User: The target is a bacterial molybdopterin synthase sulfur carrier subunit: MSRIAARGMITVDVRFFAVLRERAGGERRRVELPGGSTVAALRAHLRERLPELPEGYAVAVGRAYAASEHVLEDGDEVALIPPVSGG
The starting antibody Fv is: VH: QVQLVQSGAEVKKPGASVKVSCKASGYNFANSVINWVRQAPGQGLEWMGWIYPGDGLTNYAQKVQGRVTMTADTSTSTAYMDLRSLRSDDTAVYYCAREPITMDGEHDRGFAVWGQGTTVTVSS VL: DIVMTQTPLSLSVTPGQPASISCKSSQSLKNKFGRDLLYWYLQKPGQPPQLLIYEASKRASGVPDRFSGSGSGTDFTLKISRVEAEDVGIYYCMQAVGRSYTFGQGTKVEIK

Structure prediction before any mutation:
Amino acid sequence: MSRIAARGMITVDVRFFAVLRERAGGERRRVELPGGSTVAALRAHLRERLPELPEGYAVAVGRAYAASEHVLEDGDEVALIPPVSGG
Amino acid sequence: QVQLVQSGAEVKKPGASVKVSCKASGYNFANSVINWVRQAPGQGLEWMGWIYPGDGLTNYAQKVQGRVTMTADTSTSTAYMDLRSLRSDDTAVYYCAREPITMDGEHDRGFAVWGQGTTVTVSS
Amino acid sequence: DIVMTQTPLSLSVTPGQPASISCKSSQSLKNKFGRDLLYWYLQKPGQPPQLLIYEASKRASGVPDRFSGSGSGTDFTLKISRVEAEDVGIYYCMQAVGRSYTFGQGTKVEIK
């Protein structure tokens, strides 16, 4: 797989659902990432910047759940959905 | 204090390779982009590419595609630019520059911090 | 590649007078959220470049308010309201929308 980016910087619109809204301090954030960045990169960035977020949340891009390897595109709407745990 | 400190000047012959280092301090190295920009004597700035150390992603300028490899060592917070098959028109000062990743515009975007520059001279 | 064209390429300014530099791009520099990914740098003699303006109009930290950026899309302007001796150097615009980042040719500003 090529690790060469197709674009410069991209911006994604991250939306937080349910309890994640409280932990993120709002319903949405605009996040800038290098072009070619994956969902895994977004998770790492959010972990650093929003330490109140629980780990293990699911990520959907558009209307579909996305694996950690999924490559983000400029303008993507990214939904963060709370993990299903014993609570 | 965010800093980028580059390796010292190099003199090379045509056909050789050069590897310039850029050691970062004062921020989370894995979560910012390092750009490489060069400037030939008396000329303007020329972007060469960037590396995202956290992901290993690279993006190279077409002019140097195939001759350049950018790498990063997160354990030492050091980025490297390796330019091969050197030609006389590769003579330049090579800069590294940090491009922060931002959320909701919280930091100055763009290249706010630059290394001091590394002079590479390619001559017979 | 997006071509960045600066005018003028050279300015000679009496101290205390204004200066204005144009940067035009071959394509729109707006991202999908409407932000202009246009940057201004100053390279003083013998120094690395320094960031002045980001996103067309936002002043970087520590940059005096005599520097201002304006414009949108493809046409951008950097203004210095009163040029001081320390403002001497070469000014570059840069775009970060395309796959490759590109700089304008530079505008040399000197005091006469």
């Amino acid at each position: 797989m090529s690790r060469i980016a197709a674009r410069g910087m991209i911006t994604v619109d991250v939306r937080f659902f349910a309890v994640l809204r409280e932990r993120a301090g709002g319903e949405r954030r605009r996040v800038e990432l290098p072009g070619g960045s994956t969902v895994a990169a977004l998770r790492a960035h959010l972990r650093e910047r929003l330490p109140e977020l629980p780990e293990g949340y699911a990520v959907a891009v558009g209307r579909a759940y996305a694996a950690s390897e999924h490559v983000l595109e400029d303008g993507d709407e990214v939904a963060l959905i709370p993990p299903v745990s014993g609570g | 204090q965010v800093q980028l400190v580059q390796s010292g000047a190099e003199v090379k012959k045509p056909g050789a390779s050069v590897k310039v280092s850029c050691k970062a301090s004062g921020y989370n190295f894995a979560n910012s982009v390092i750009n490489w920009v060069r400037q030939a004597p008396g000329q303007g700035l020329e972007w060469m590419g960037w590396i995202y150390p956290g992901d290993g992603l690279t993006n190279y300028a077409q002019k140097v595609q195939g001759r350049v490899t950018m790498t990063a060592d997160t354990s030492t917070s050091t980025a490297y630019m390796d330019l091969r098959s050197l030609r006389s028109d590769d003579t330049a000062v090579y800069y590294c520059a940090r491009e922060p990743i931002t959320m909701d515009g919280e930091h100055d975007r763009g290249f706010a911090v630059w290394g001091q520059g590394t002079t590479v001279t390619v001559s017979s | 590649d997006i071509v960045m064209t600066q005018t003028p390429l050279s300015l000679s300014v009496t101290p205390g007078q204004p200066a204005s530099i144009s940067c035009k791009s071959s394509q729109s520099l707006k991202n999908k959220f409407g932000r202009d990914l246009l940057y201004w740098y100053l390279q003083k003699p013998g120094q690395p470049p320094q960031l002045l303006i980001y996103e067309a109009s936002k002043r970087a930290s520590g940059v005096p308010d005599r520097f201002s950026g304006s414009g949108s899309g493809t046409d951008f302007t950097l203004k210095i309201s009163r040029v001081e001796a320390e403002d001497v150097g070469i000014y570059y615009c840069m775009q970060a929308v395309g796959r490759s980042y590109t700089f304008g040719q530079g505008t040399k500003v000197e005091i006469k």
Where do they meet?

Expert: Structures and binding effects here are all predictions and may be mistaken. Numbering is sequential along each chain; HC and LC mark the antibody's heavy and light chains, and unmarked residues are the target's. CDR-H3 lies along the strand from Arg29 to Pro34 and against the helix carrying His45 and Arg49. CDR-H2 covers Pro34, while the light chain reaches Gly8, Thr11 and Asp74. This design is the first baseline.

User: What does HC Trp50Tyr/Tyr52Gly do?

Expert: The modelled interaction gets much weaker. Both original CDR-H2 rings rest against Pro34, and aromatic faces suit proline. Shrinking one and removing the other probably strips that cover, though the mutant has no reliable pose to inspect.

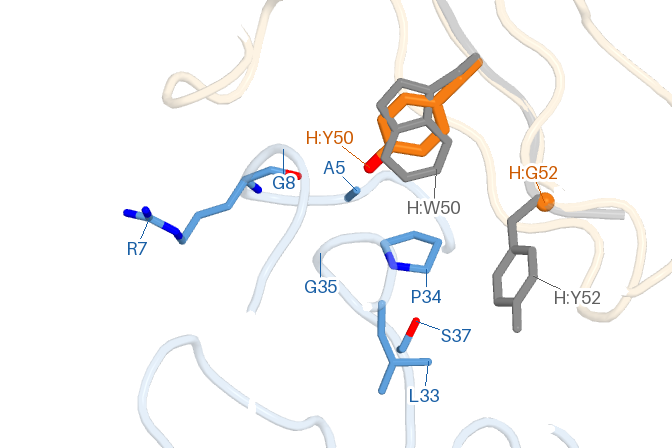
HC Trp50Tyr/Tyr52Gly overlaid on the baseline pose near Gly8 and Pro34, with old side chains gray, new ones orange and target residues blue. Throughout, dashed lines are the polar contacts of just the one model drawn; a bond that most other predictions lack is treated as absent in the text.

User: And HC Ile101Thr/Arg109Asn?

Expert: The calculation strongly disfavors it. HC Ile101 packs against Pro34 and His45, and HC Arg109 forms a salt bridge with Glu32. The new placement is uncertain, but threonine offers less nonpolar surface and asparagine no charge, so either could be responsible.

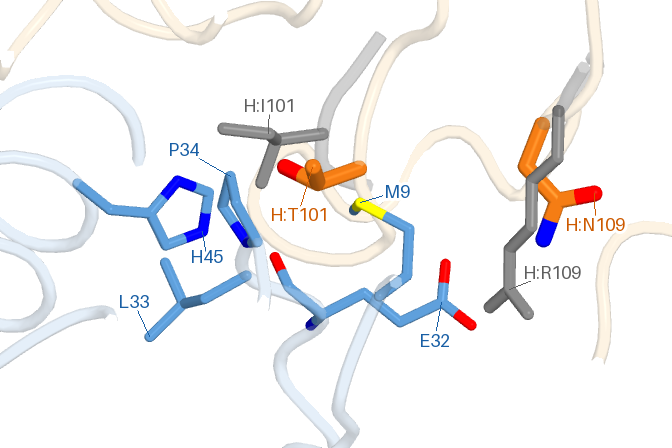
HC Ile101Thr/Arg109Asn near Glu32, Pro34 and His45.

User: How about HC Met103Asp/LC Tyr101Phe?

Expert: The modelled interaction gets weaker. The methionine lies against Arg29, Val31, Arg49 and Leu50. Aspartate gives up Leu50 but forms salt bridges with both arginines and a hydrogen bond to His45. LC residue 101 touches Gly8 either way. These contacts don't explain the decline.

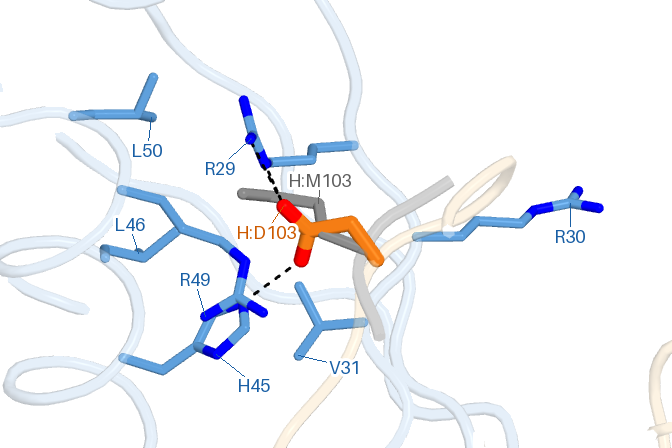
HC Met103Asp among Arg29, Val31, His45, Arg49 and Leu50.

User: What happens with HC Leu57Ser/Glu99Val?

Expert: It is disfavored by the calculation. In the baseline, HC Leu57 leans on Gly36 and HC Glu99 on Met9. Serine may be too short to reach the loop, but without a dependable pose that remains a guess.

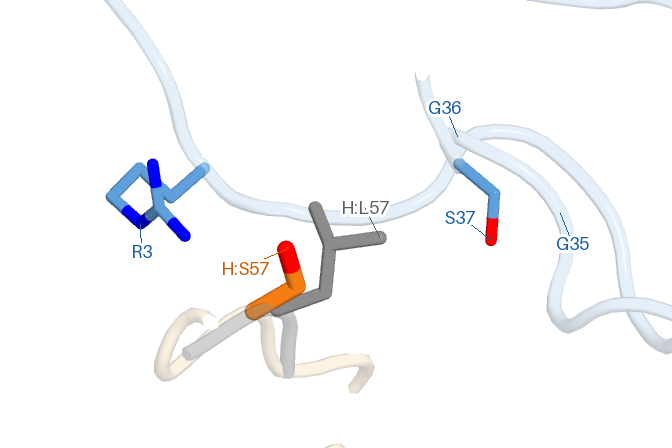
HC Leu57Ser overlaid on the baseline pose near Gly36 and Ser37.

User: And HC Met103Ile/LC Gly98Asn?

Expert: Here the modelled interaction weakens sharply. No convincing pose emerges. Branched isoleucine may fit poorly where flexible methionine threads between Arg29 and Arg49, or asparagine may disturb the backbone hydrogen bond from LC Gly98 to Gly8.

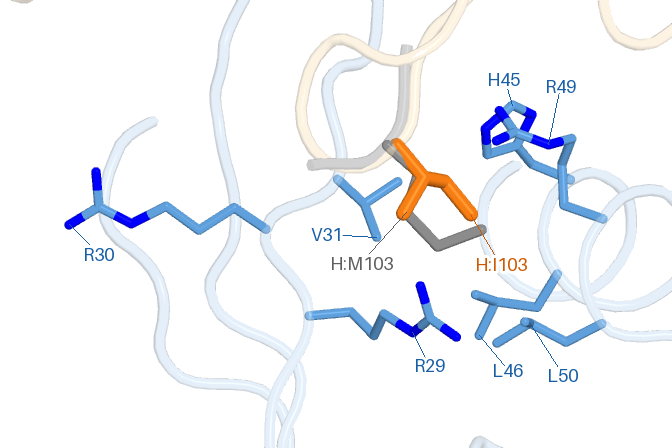
HC Met103Ile near Arg29, Val31 and Arg49.

User: What about HC Asn59Val/Arg109Asn?

Expert: The calculation disfavors it. HC residue 59 only grazes the loop around Arg7, before and after. HC Asn109 merely brushes Glu32, and losing that salt bridge is a plausible cost. New hydrogen bonds to Ser2 and Arg3 appear, but contacts with Met9 and Asp74 go.

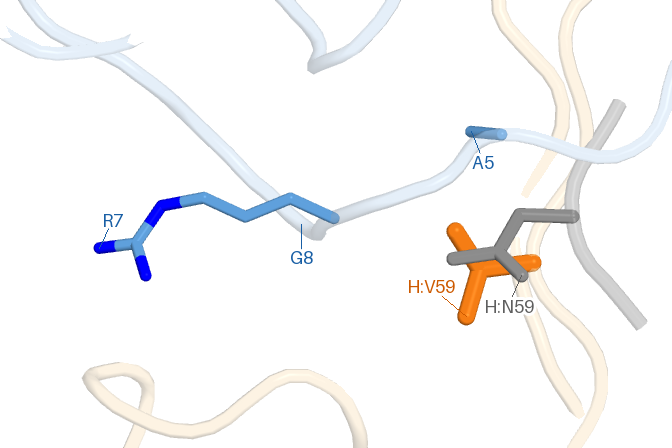
HC Asn59Val beside Ala5, Arg7 and Gly8.

User: How does LC Ala96Met/Arg99Trp fare?

Expert: Its modelled interaction is far weaker. In CDR-L3, LC Ala96 has no lasting target contact, and LC Arg99 lies against Ala6. The added bulk might crowd the interface, although the mutant cannot be placed with confidence.

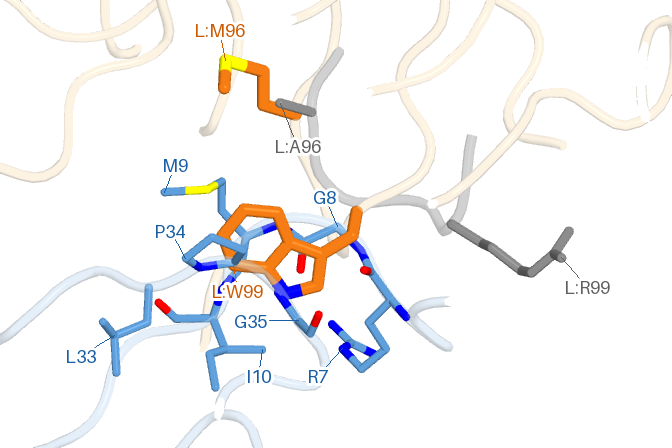
LC Ala96Met/Arg99Trp overlaid on the baseline pose near Arg7, Gly8 and Met9.

User: And HC Glu99Asp/LC Gly98Ser?

Expert: The modelled interaction is essentially unchanged, so the baseline stays. The two positions lose their Met9 contact and Gly8 hydrogen bond, respectively. HC Trp50 picks up Met9 and LC Arg99 picks up Arg7, which may compensate.

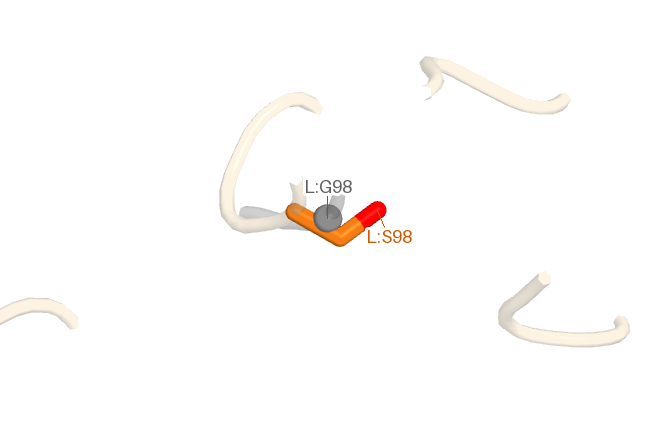
LC Gly98Ser, with the old binder overlaid on the new pose and no target residue close enough to draw.

User: What comes of HC Asp55Phe/Glu106Gln?

Expert: The modelled interaction gets much stronger, and this mutant becomes the baseline. Where the CDR-H2 aspartate hardly reaches Ala41, phenylalanine packs on Ala40 and Ala41, a small nonpolar patch on the helix. Glutamine gives up a salt bridge with Arg49, while LC Lys32 gains one with Asp74. The ring is the likelier contributor, but neither change is tested alone.

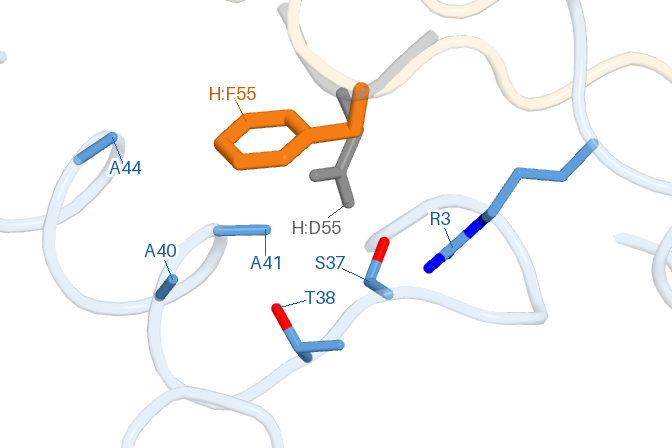
HC Asp55Phe beside Ala40, Ala41 and Ala44.

User: And HC Asp108Leu/Arg109Gln?

Expert: That pair is heavily disfavored by the calculation. Leucine just skims Glu32, from a position with no steady contact before. Glutamine loses the arginine's Met9 packing and Glu32 salt bridge, and LC Arg35 also lets go of Glu32. Leaving that carboxylate without these partners probably hurts.

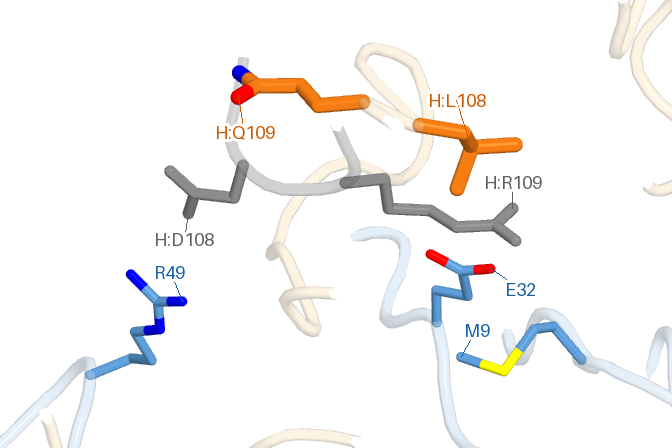
HC Asp108Leu/Arg109Gln near Met9, Glu32 and Arg49.

User: What about HC Met103Asp/LC Phe33Ile?

Expert: The modelled interaction strengthens, making this the baseline. Aspartate trades packing on Arg49 and Leu50 for a salt bridge with Arg29 and a hydrogen bond to His45, and HC Gln106 settles against Arg49. Isoleucine keeps the Thr11 and Arg30 contacts. The same aspartate appears earlier in a disfavored mutant; perhaps it fits better with the nearby HC Glu106 charge gone, but the accompanying change differs too.

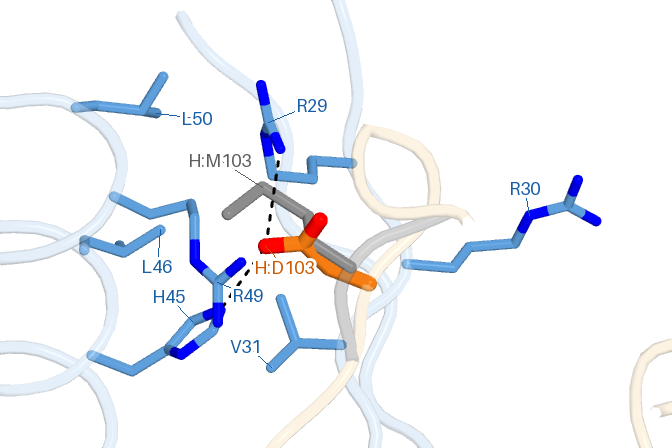
HC Met103Asp among Arg29, Val31, His45 and Arg49.

User: How does LC Lys32Pro/Ile33Phe do?

Expert: The calculation disfavors it by a wide margin. The lysine sits against Asp74 and the isoleucine against Thr11 and Arg30. With no trustworthy pose, I can only suspect proline, which removes a positive charge and constrains the CDR-L1 backbone.

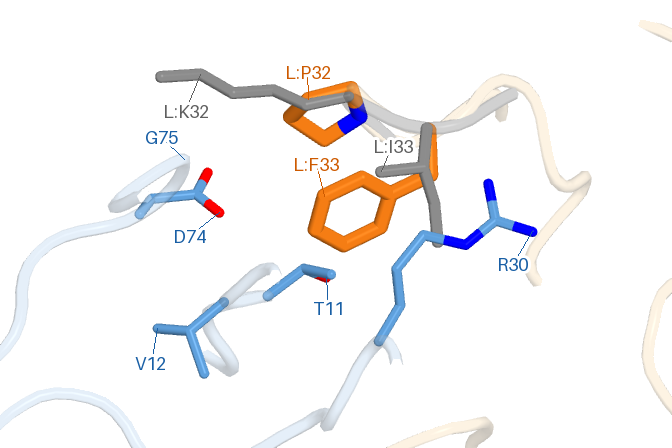
LC Lys32Pro/Ile33Phe overlaid on the baseline pose near Thr11, Arg30 and Asp74.

User: And HC Thr102Arg/LC Ile33Phe?

Expert: It is favored by the calculation and carried forward as the baseline. Arginine keeps threonine's backbone pairing with Glu32 and replaces a side-chain hydrogen bond with packing and a salt bridge, while HC Arg109 loses its own bridge there. The restored phenylalanine rests on Arg30 and Val31. Its presence here supports blaming proline in the previous mutant.

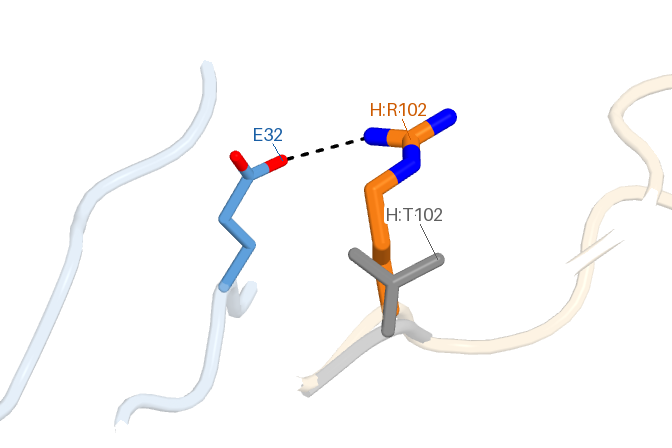
HC Thr102Arg beside Glu32.

User: What does HC Trp50Met/Asn59Ala do?

Expert: The modelled interaction becomes weaker. Tryptophan spans Gly8, Met9 and Pro34, whereas methionine reaches only Pro34, and HC Leu57 slips off that proline. Alanine loses only faint contacts with Arg7 and Gly8, so the missing broad ring seems the larger cost.

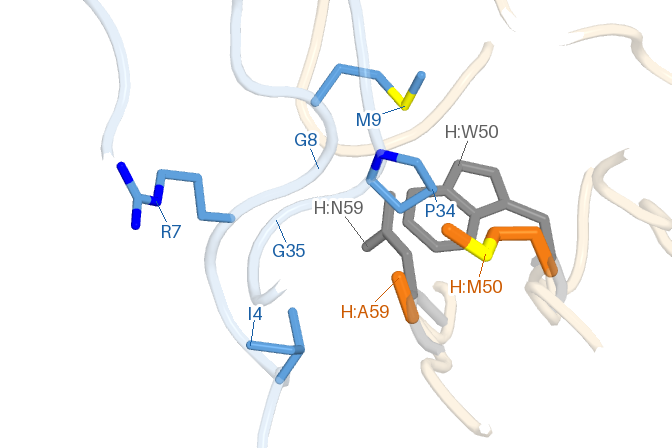
HC Trp50Met/Asn59Ala near Gly8, Met9 and Pro34.

User: And HC Ile101Trp/Asp103Tyr?

Expert: The result is a much weaker modelled interaction, with no credible pose. The isoleucine nestles against Leu33, Pro34 and His45, and the aspartate now bridges Arg29 and Arg49. Two large rings probably overfill this space, and tyrosine also removes the charge.

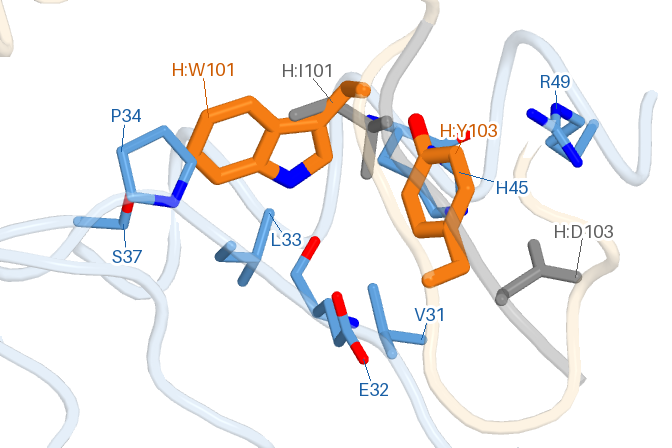
HC Ile101Trp/Asp103Tyr overlaid on the baseline pose near Val31, Pro34, His45 and Arg49.

User: Which design comes out best overall?

Expert: The one carrying HC Asp55Phe/Thr102Arg/Met103Asp/Glu106Gln, with the light chain back at its starting sequence. Its modelled interaction is far stronger than the starting design's, and its interface is confidently predicted.

Its sequence is: VH: QVQLVQSGAEVKKPGASVKVSCKASGYNFANSVINWVRQAPGQGLEWMGWIYPGFGLTNYAQKVQGRVTMTADTSTSTAYMDLRSLRSDDTAVYYCAREPIRDDGQHDRGFAVWGQGTTVTVSS VL: DIVMTQTPLSLSVTPGQPASISCKSSQSLKNKFGRDLLYWYLQKPGQPPQLLIYEASKRASGVPDRFSGSGSGTDFTLKISRVEAEDVGIYYCMQAVGRSYTFGQGTKVEIK

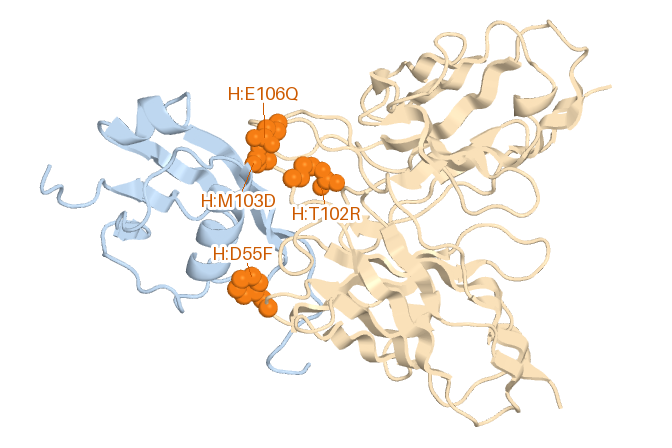
The final complex, with the target pale blue, the binder pale orange and side chains that differ from the start as orange spheres.

User: So what does this target want from a binder?

Expert: Changes come in pairs, so individual preferences are inferences. The predictions favor nonpolar cover around Pro34, from HC Trp50, HC Tyr52, HC Leu57 and a medium-sized HC Ile101, plus an aromatic HC Phe55 on Ala40 and Ala41.

They also favor CDR-H3 backbone pairing with Arg30 and Glu32, supported by matched charges: HC Arg102 at Glu32, and HC Asp103 between Arg29 and Arg49 when neutral HC Gln106 is alongside. LC Lys32 suits Asp74, and LC residue 33 accepts either phenylalanine or isoleucine.

The calculation disfavors mutants that shrink the rings over Pro34, replace HC Arg109 with a neutral residue, put proline at LC position 32, or bring bulky side chains into HC positions 101 and 103 or LC positions 96 and 99.